# Side-chain replacements in a minibinder against a Spirosomataceae glyoxalase

Target, glyoxalase from Spirosomataceae (possibly a single domain): MNLVISSAEQFQNDTLRPILKAQNELLVALFRHYLQKRKIAFERFSPEDQLAHIEQIIRKDLQFRSLLLGTIVGHLSPAQYLIFLQDEEELNRRTINMLIRRLQSQLVAVGN

Starting binder: SLSRPLLQDVIDKYEDAIDNVKDYLPAVRRRRRRSGSEEDERLERLLEELLRKYQFYYREFKRLYQREVRRSQ

Predicted structure:
Amino acid sequence: MNLVISSAEQFQNDTLRPILKAQNELLVALFRHYLQKRKIAFERFSPEDQLAHIEQIIRKDLQFRSLLLGTIVGHLSPAQYLIFLQDEEELNRRTINMLIRRLQSQLVAVGN
Amino acid sequence: SLSRPLLQDVIDKYEDAIDNVKDYLPAVRRRRRRSGSEEDERLERLLEELLRKYQFYYREFKRLYQREVRRSQ
Repeated sequence: MNLVISSAEQFQNDTLRPILKAQNELLVALFRHYLQKRKIAFERFSPEDQLAHIEQIIRKDLQFRSLLLGTIVGHLSPAQYLIFLQDEEELNRRTINMLIRRLQSQLVAVGN
Repeated sequence: SLSRPLLQDVIDKYEDAIDNVKDYLPAVRRRRRRSGSEEDERLERLLEELLRKYQFYYREFKRLYQREVRRSQ
């Protein structure tokens, strides 16, 4: 049985995810700078608290979230951006979720 | 075939994105000056590159808007 994927999911996989991967260095650097700027002792948190804190920051600090989102959207061609805007609410949601998961994977040390 | 209201919305979004980077850059530059670290210098360069990409696409959408204005005359 083949699952039918939405046009939003197809755009996410074909366009947004490759850009996210290419911007990994900038995303990690921005987040680390933000933590230092806010004097957050992130390294002292448990892995579980680190995961929660990354999600909380991105969901609650709307200005910083917009900056992070821009690292992805800023690399869309004009044609790609117009596609993005046709389903903006859904594609924003998918992009924010990818940002959270990417930063969680990059910034949270494996326990021991 | 882009409408003028859609193009204006895109232009406004690029202006906001440009402003977000410009608003954040001073904090990055202050830390780079204090630390002198390669990490902070690299972040500054990455943000300046992002800013240049935003400005490139901003100009591209402005040209599209102007073309659409001329076509509707």

All structures and outcomes described here were computed, and none was measured.

## Binder helix 1 and its surroundings

In round 1, the model suggested that K13H/K53Y left affinity far lower than before. Binder K13 had packed on target L85 and formed a salt bridge with E88, while K53, on helix 2, had packed against and hydrogen-bonded to target H75. The variant could not be placed reliably, and the two replacements' effects were inseparable.

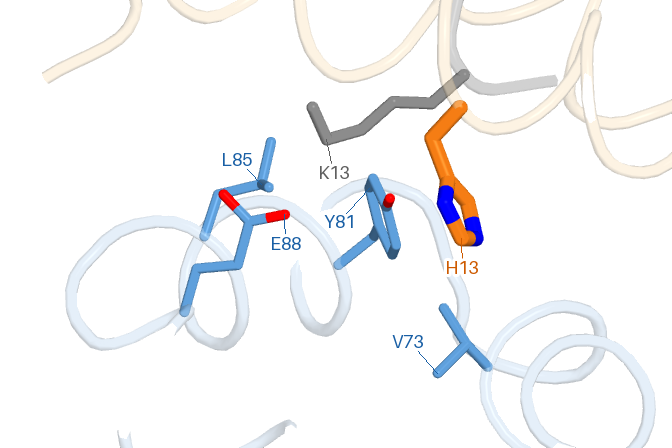
K13H near target V73, Y81, L85 and E88, with the old side chain gray, the new one orange and target residues blue. Only one of the repeated predictions is pictured each time, with dashes for its possible hydrogen bonds; the discussion ignores those that don't recur across predictions.

Relative to the parent sequence, R33A (round 2) seemed to leave predicted complex formation essentially unaffected. Neither arginine nor alanine at this helix 1 position made a lasting contact with the target. The replacement was not kept.

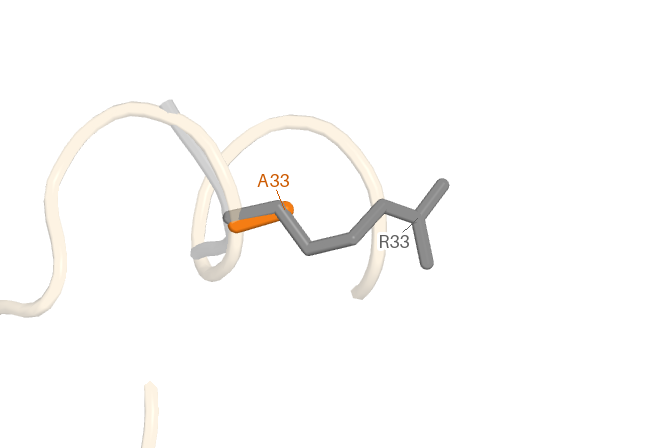
R33A, with no target residue near enough to draw.

Once K13Q was introduced in round 3, the modelled interaction weakened. Glutamine gave up the packing on target L85 and the salt bridge with E88, instead packing on Y81 and hydrogen-bonding to Y81 and E88. These neutral contacts apparently did not compensate, although it was unclear which change mattered. The parent sequence stood.

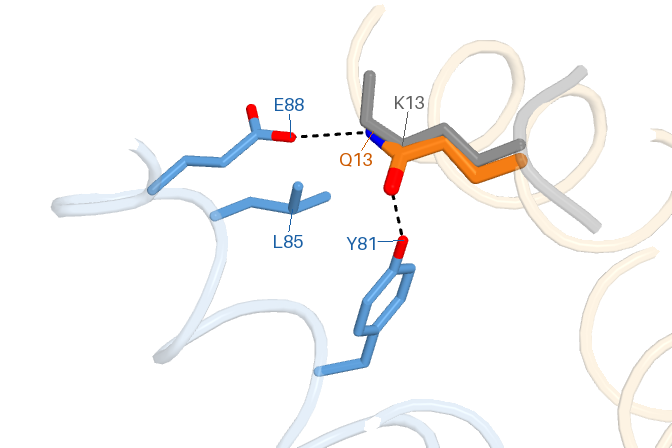
K13Q with target Y81, L85 and E88.

In round 4, Y24S/R31H in the binder was predicted to weaken binding greatly. Binder Y24 had packed on target L30, H33 and L67 and hydrogen-bonded to H33, and R31 had packed on H33 and hydrogen-bonded to Q36. No dependable complex emerged. Shorter side chains may have failed to reach these partners, but neither replacement was isolated.

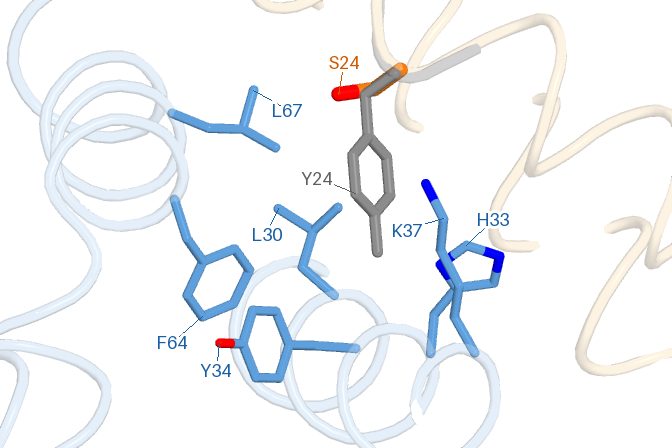
Y24S with target L30, H33, Y34, K37, F64 and L67.

The A27E variant of round 5 was expected to bind more loosely and was set aside. Alanine had packed on target K37, and glutamate kept that contact while adding a salt bridge. The contacts did not explain the decline, though exposed ion pairs often gain little over their interactions with water.

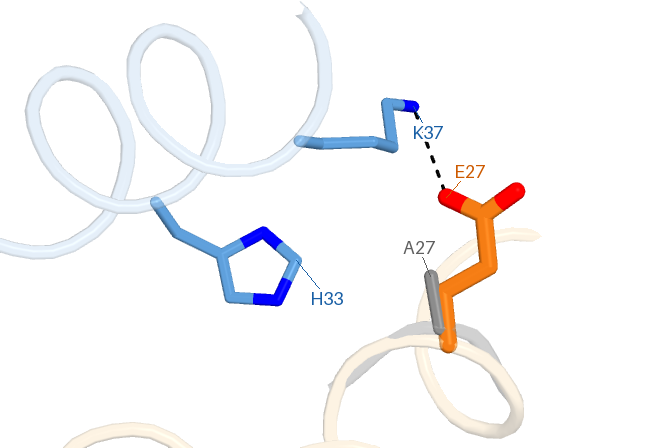
A27E with target H33 and K37.

For round 6, the model suggested that V21A left affinity much lower. Binder V21 had only grazed target L67, and the variant had no trustworthy placement. So faint a contact did not account for the loss; the valine may have supported the binder's own packing.

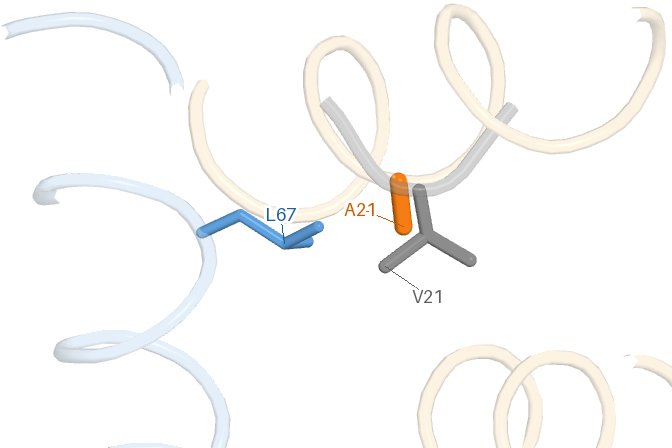
V21A beside target L67.

Relative to the parent sequence, V10I/A17F (round 7) seemed to favor complex formation in the model. Binder I10 packed on target Y81 and L85 as valine had, while F17 covered target G70, V73 and G74, where alanine had made no stable contact. Binder Y14 also gained packing and a backbone hydrogen bond at target G74, and binder N20 reached target L67.

Helical glycines leave shallow surfaces that an aromatic ring can cover, which makes F17 a plausible contributor, but neither replacement was tested alone. Both entered the parent sequence.

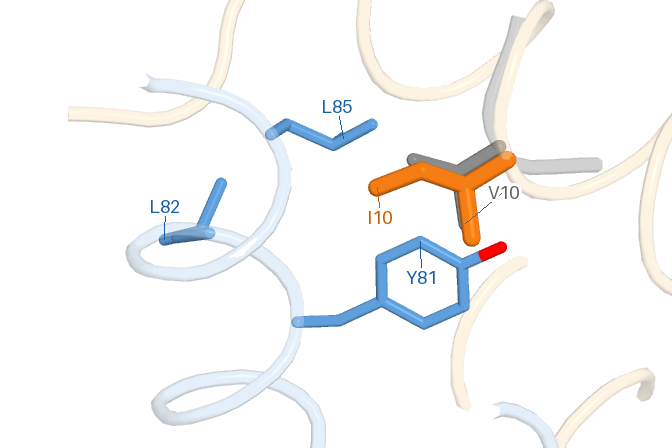
V10I with target Y81, L82 and L85.

## The central patch and binder helix 2

Once Y14L/L50H was introduced in round 8, the modelled interaction weakened sharply. Binder L14 retained none of the tyrosine's contacts with target G74 and Y81. On helix 2, H50 kept the leucine's packing on target T71, added L26 and hydrogen-bonded to H75, while binder L47 lost target L26. This round alone could not apportion the loss, and the pair was dropped.

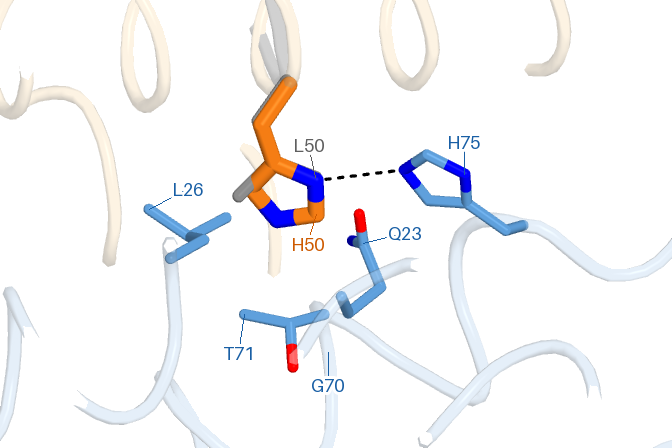
L50H with target Q23, L26, G70, T71 and H75.

In round 9, L43F/L47I in the binder was predicted to weaken binding substantially. Binder F43 met target A29, L30 and H33 as leucine had, but I47 kept only L30 and lost L26. Binder N20 and Y24 also lost contacts, suggesting that the altered side-chain shapes had shifted the binder's seating.

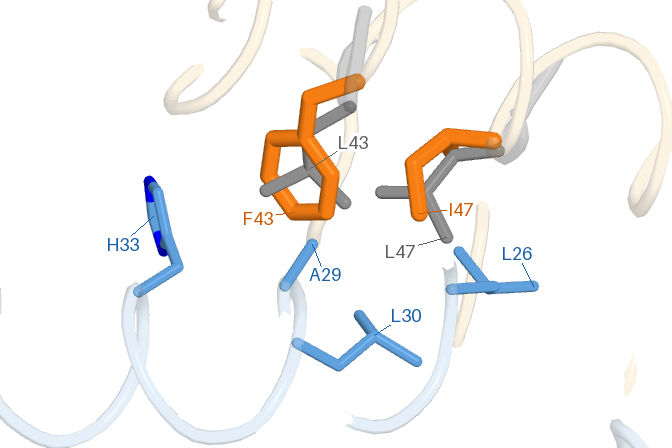
L43F/L47I with target L26, A29, L30 and H33.

The L50H variant of round 10 was expected to bind more loosely and was not retained. Histidine packed on target L26 as well as T71, but binder Y14 lost its hold on target G74. A rigid, polar ring may have suited this partly nonpolar site less well than leucine, despite touching more of it.

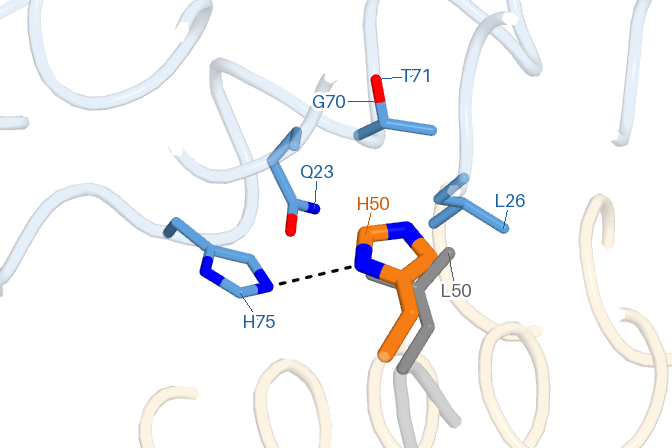
L50H with target Q23, L26, G70, T71 and H75.

In round 11, the model suggested that Y14L left affinity higher than before, and it joined the parent sequence. Leucine only brushed target G74 and Y81, surrendering the tyrosine's packing and backbone hydrogen bond. Elsewhere, binder Y57 gained target G74 and binder L2 gained target P78, while binder L6 and K53 lost packing.

The smaller side chain may have let its neighbors settle better, though the contacts gave no clear explanation. The result pointed to H50, in combination with L14, as the liability in round 8.

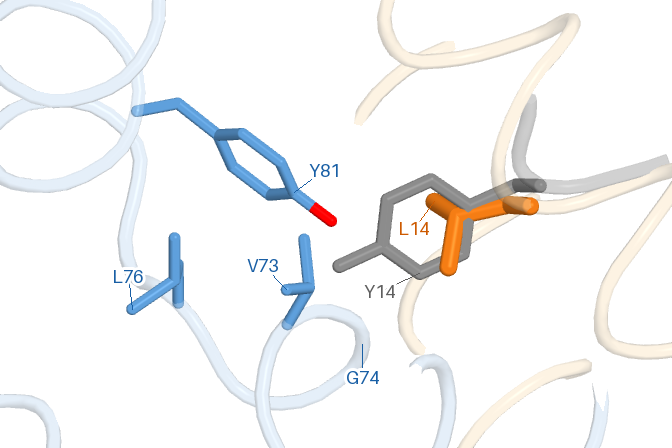
Y14L with target V73, G74, L76 and Y81.

Relative to this parent sequence, L50H/Y57N (round 12) seemed to strongly disfavor the modelled complex. Where binder L50 had lightly touched target L26, T71 and H75, histidine packed on L26 and T71 and hydrogen-bonded to H75. Binder N57 exchanged the tyrosine's packing on target G74 and H75, and its hydrogen bond to H75, for a backbone hydrogen bond to G74. Since H50 had already fared badly alongside L14, the cost of Y57N remained uncertain.

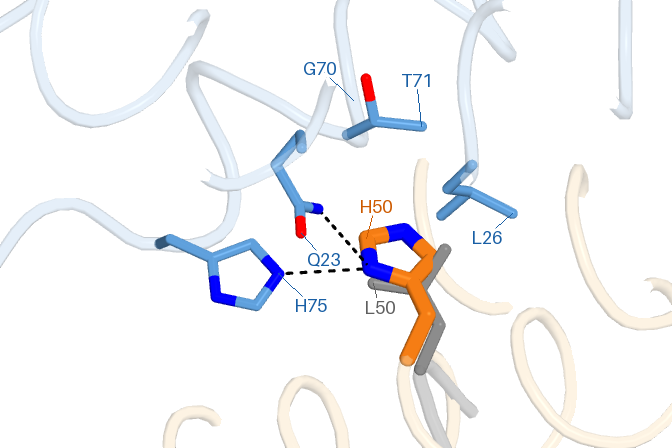
L50H with target Q23, L26, G70, T71 and H75.

## The flanks of the interface

Once Y24H/R31H was introduced in round 13, the predicted interaction weakened markedly. Binder Y24 had packed on target L30, H33, K37, F64 and L67 and hydrogen-bonded to H33 and the Y34 backbone; histidine reached only L67. Binder H31 packed on target H33 but lost the arginine's packing and hydrogen bond at Q36. As in round 4, reduced reach was a likely cause that could not be assigned to either position.

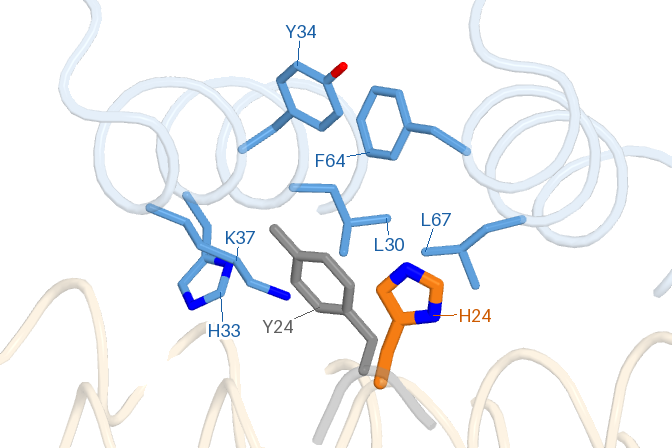
Y24H with target L30, H33, Y34, K37, F64 and L67.

In round 14, K13I/A27D in the binder was predicted to leave binding about as it was, and the parent sequence was unchanged. Binder I13 lost the salt bridge with target E88 and just grazed L85, while D27 added a salt bridge to the existing packing on target K37. As with A27E, pairing with that lysine brought no evident benefit.

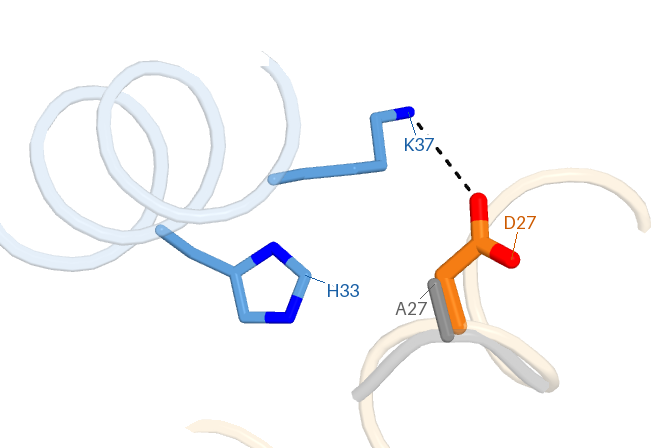
A27D with target H33 and K37.

The L47I variant of round 15 was expected to bind far more loosely. Leucine had packed on target L26 and L30, and the variant yielded no reliable complex. Isoleucine branches nearer the backbone and may have fitted poorly between these leucines, consistent with its loss of L26 in round 9.

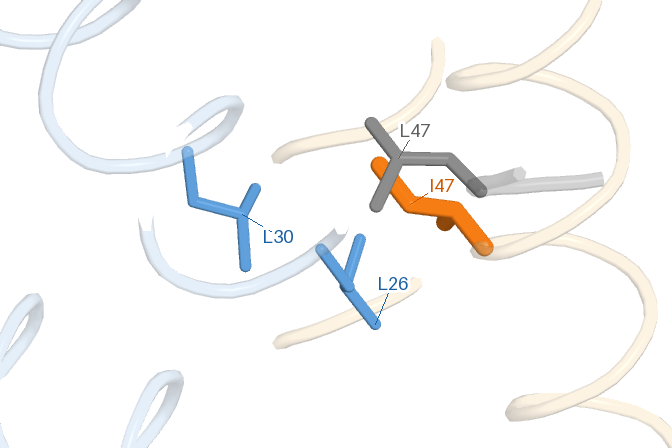
L47I with target L26 and L30.

For round 16, the model suggested that L6Q left affinity roughly where it was. Glutamine packed on target L85 as leucine had, so this position near the start of helix 1 apparently tolerated a polar group. The parent sequence kept its leucine.

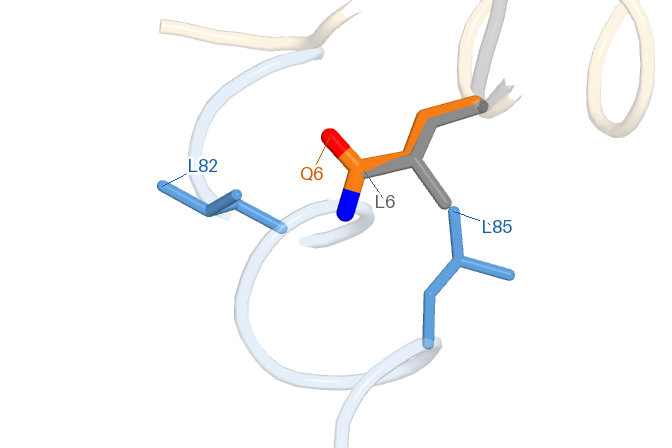
L6Q with target L82 and L85.

Relative to the parent sequence, R42H/L50H (round 17) seemed to heavily disfavor predicted complex formation. Binder R42 had formed a salt bridge with target E25, which a shorter, mostly neutral histidine would struggle to keep. The variant could not be positioned with confidence, and the accompanying L50H prevented any separate judgment of R42H.

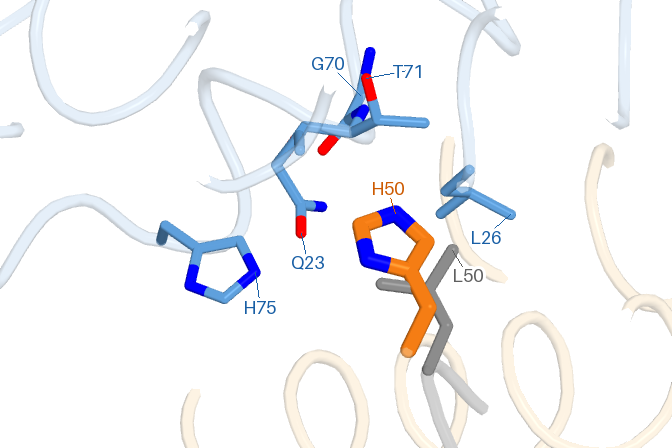
L50H with target Q23, L26, G70, T71 and H75.

Once K13I was introduced alone in round 18, the modelled interaction persisted nearly unaltered, and the replacement was not kept. Isoleucine traded the salt bridge with target E88 for faint contact with Y81 and L85, and binder D9 no longer lay near the like charge of E88. The salt bridge thus appeared dispensable in this parent sequence, implying that A27D had also been roughly neutral in round 14.

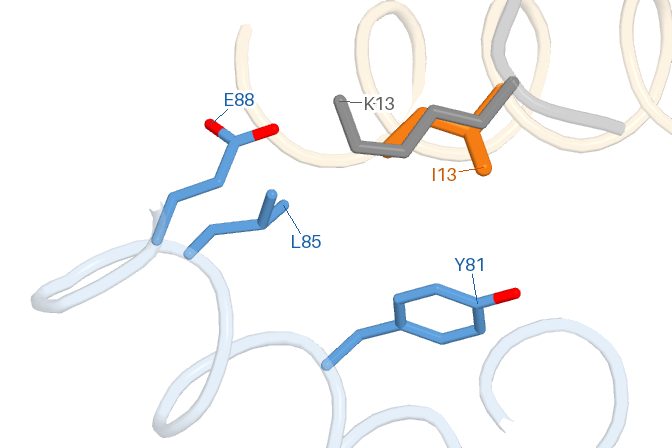
K13I with target Y81, L85 and E88.

In round 19, L43F in the binder was predicted to weaken binding severely, and it was discarded. Leucine had packed on target A29, L30 and H33, and the variant gave no dependable placement. The larger ring probably crowded this site. Each replacement from round 9 had therefore proved damaging on its own.

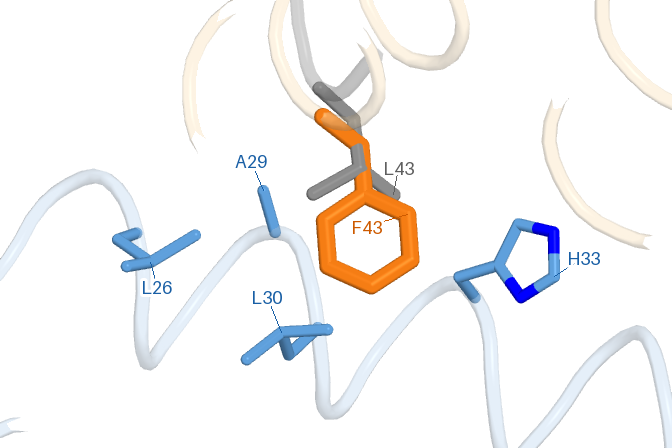
L43F, with the variant overlaid on the parent sequence's pose, beside target L26, A29, L30 and H33.

## The interface as a whole

The best design carried V10I/Y14L/A17F. Its interface was modelled with confidence, and its predicted binding was far better than that of the starting binder.

Final binder: SLSRPLLQDIIDKLEDFIDNVKDYLPAVRRRRRRSGSEEDERLERLLEELLRKYQFYYREFKRLYQREVRRSQ

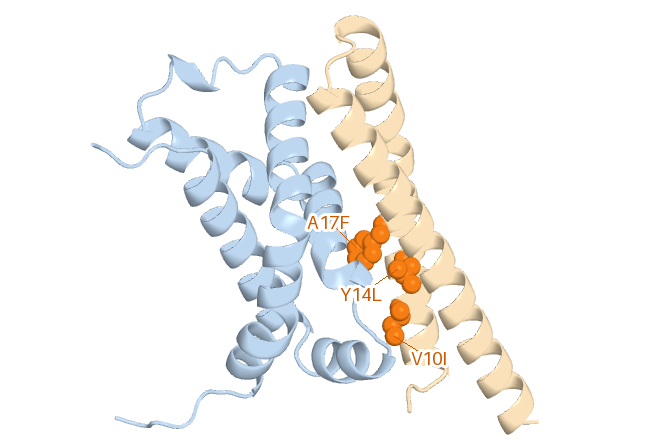
The final complex, with the target pale blue, the binder pale orange and side chains differing from the start as orange spheres.

The predictions favored closely fitted nonpolar packing. Leucine was preferred at binder positions 43 and 47, against target L26, A29, L30 and H33, and at position 50, near target T71. Valine was preferred to alanine at binder position 21. Binder F17 over target G70, V73 and G74 was favored together with I10 against target Y81 and L85, and in that setting leucine outperformed tyrosine at binder position 14.

Binder Y24 supplied broad aromatic packing and hydrogen bonds around target H33, with R31 and R42 reaching target Q36 and E25. Binder Y54, Y57 and F61 covered the target surface from G70 to Y81. These residues are reasonable to retain, although none was varied alone.

Binder positions 6 and 33 tolerated the replacements tried, and position 13 accepted isoleucine in the final background, though glutamine had fared worse in the starting one. The predictions argued against phenylalanine at binder position 43, isoleucine at 47, histidine at 50 and shortening 24 and 31 together, and they gave no reward for an acidic residue at 27 facing target K37.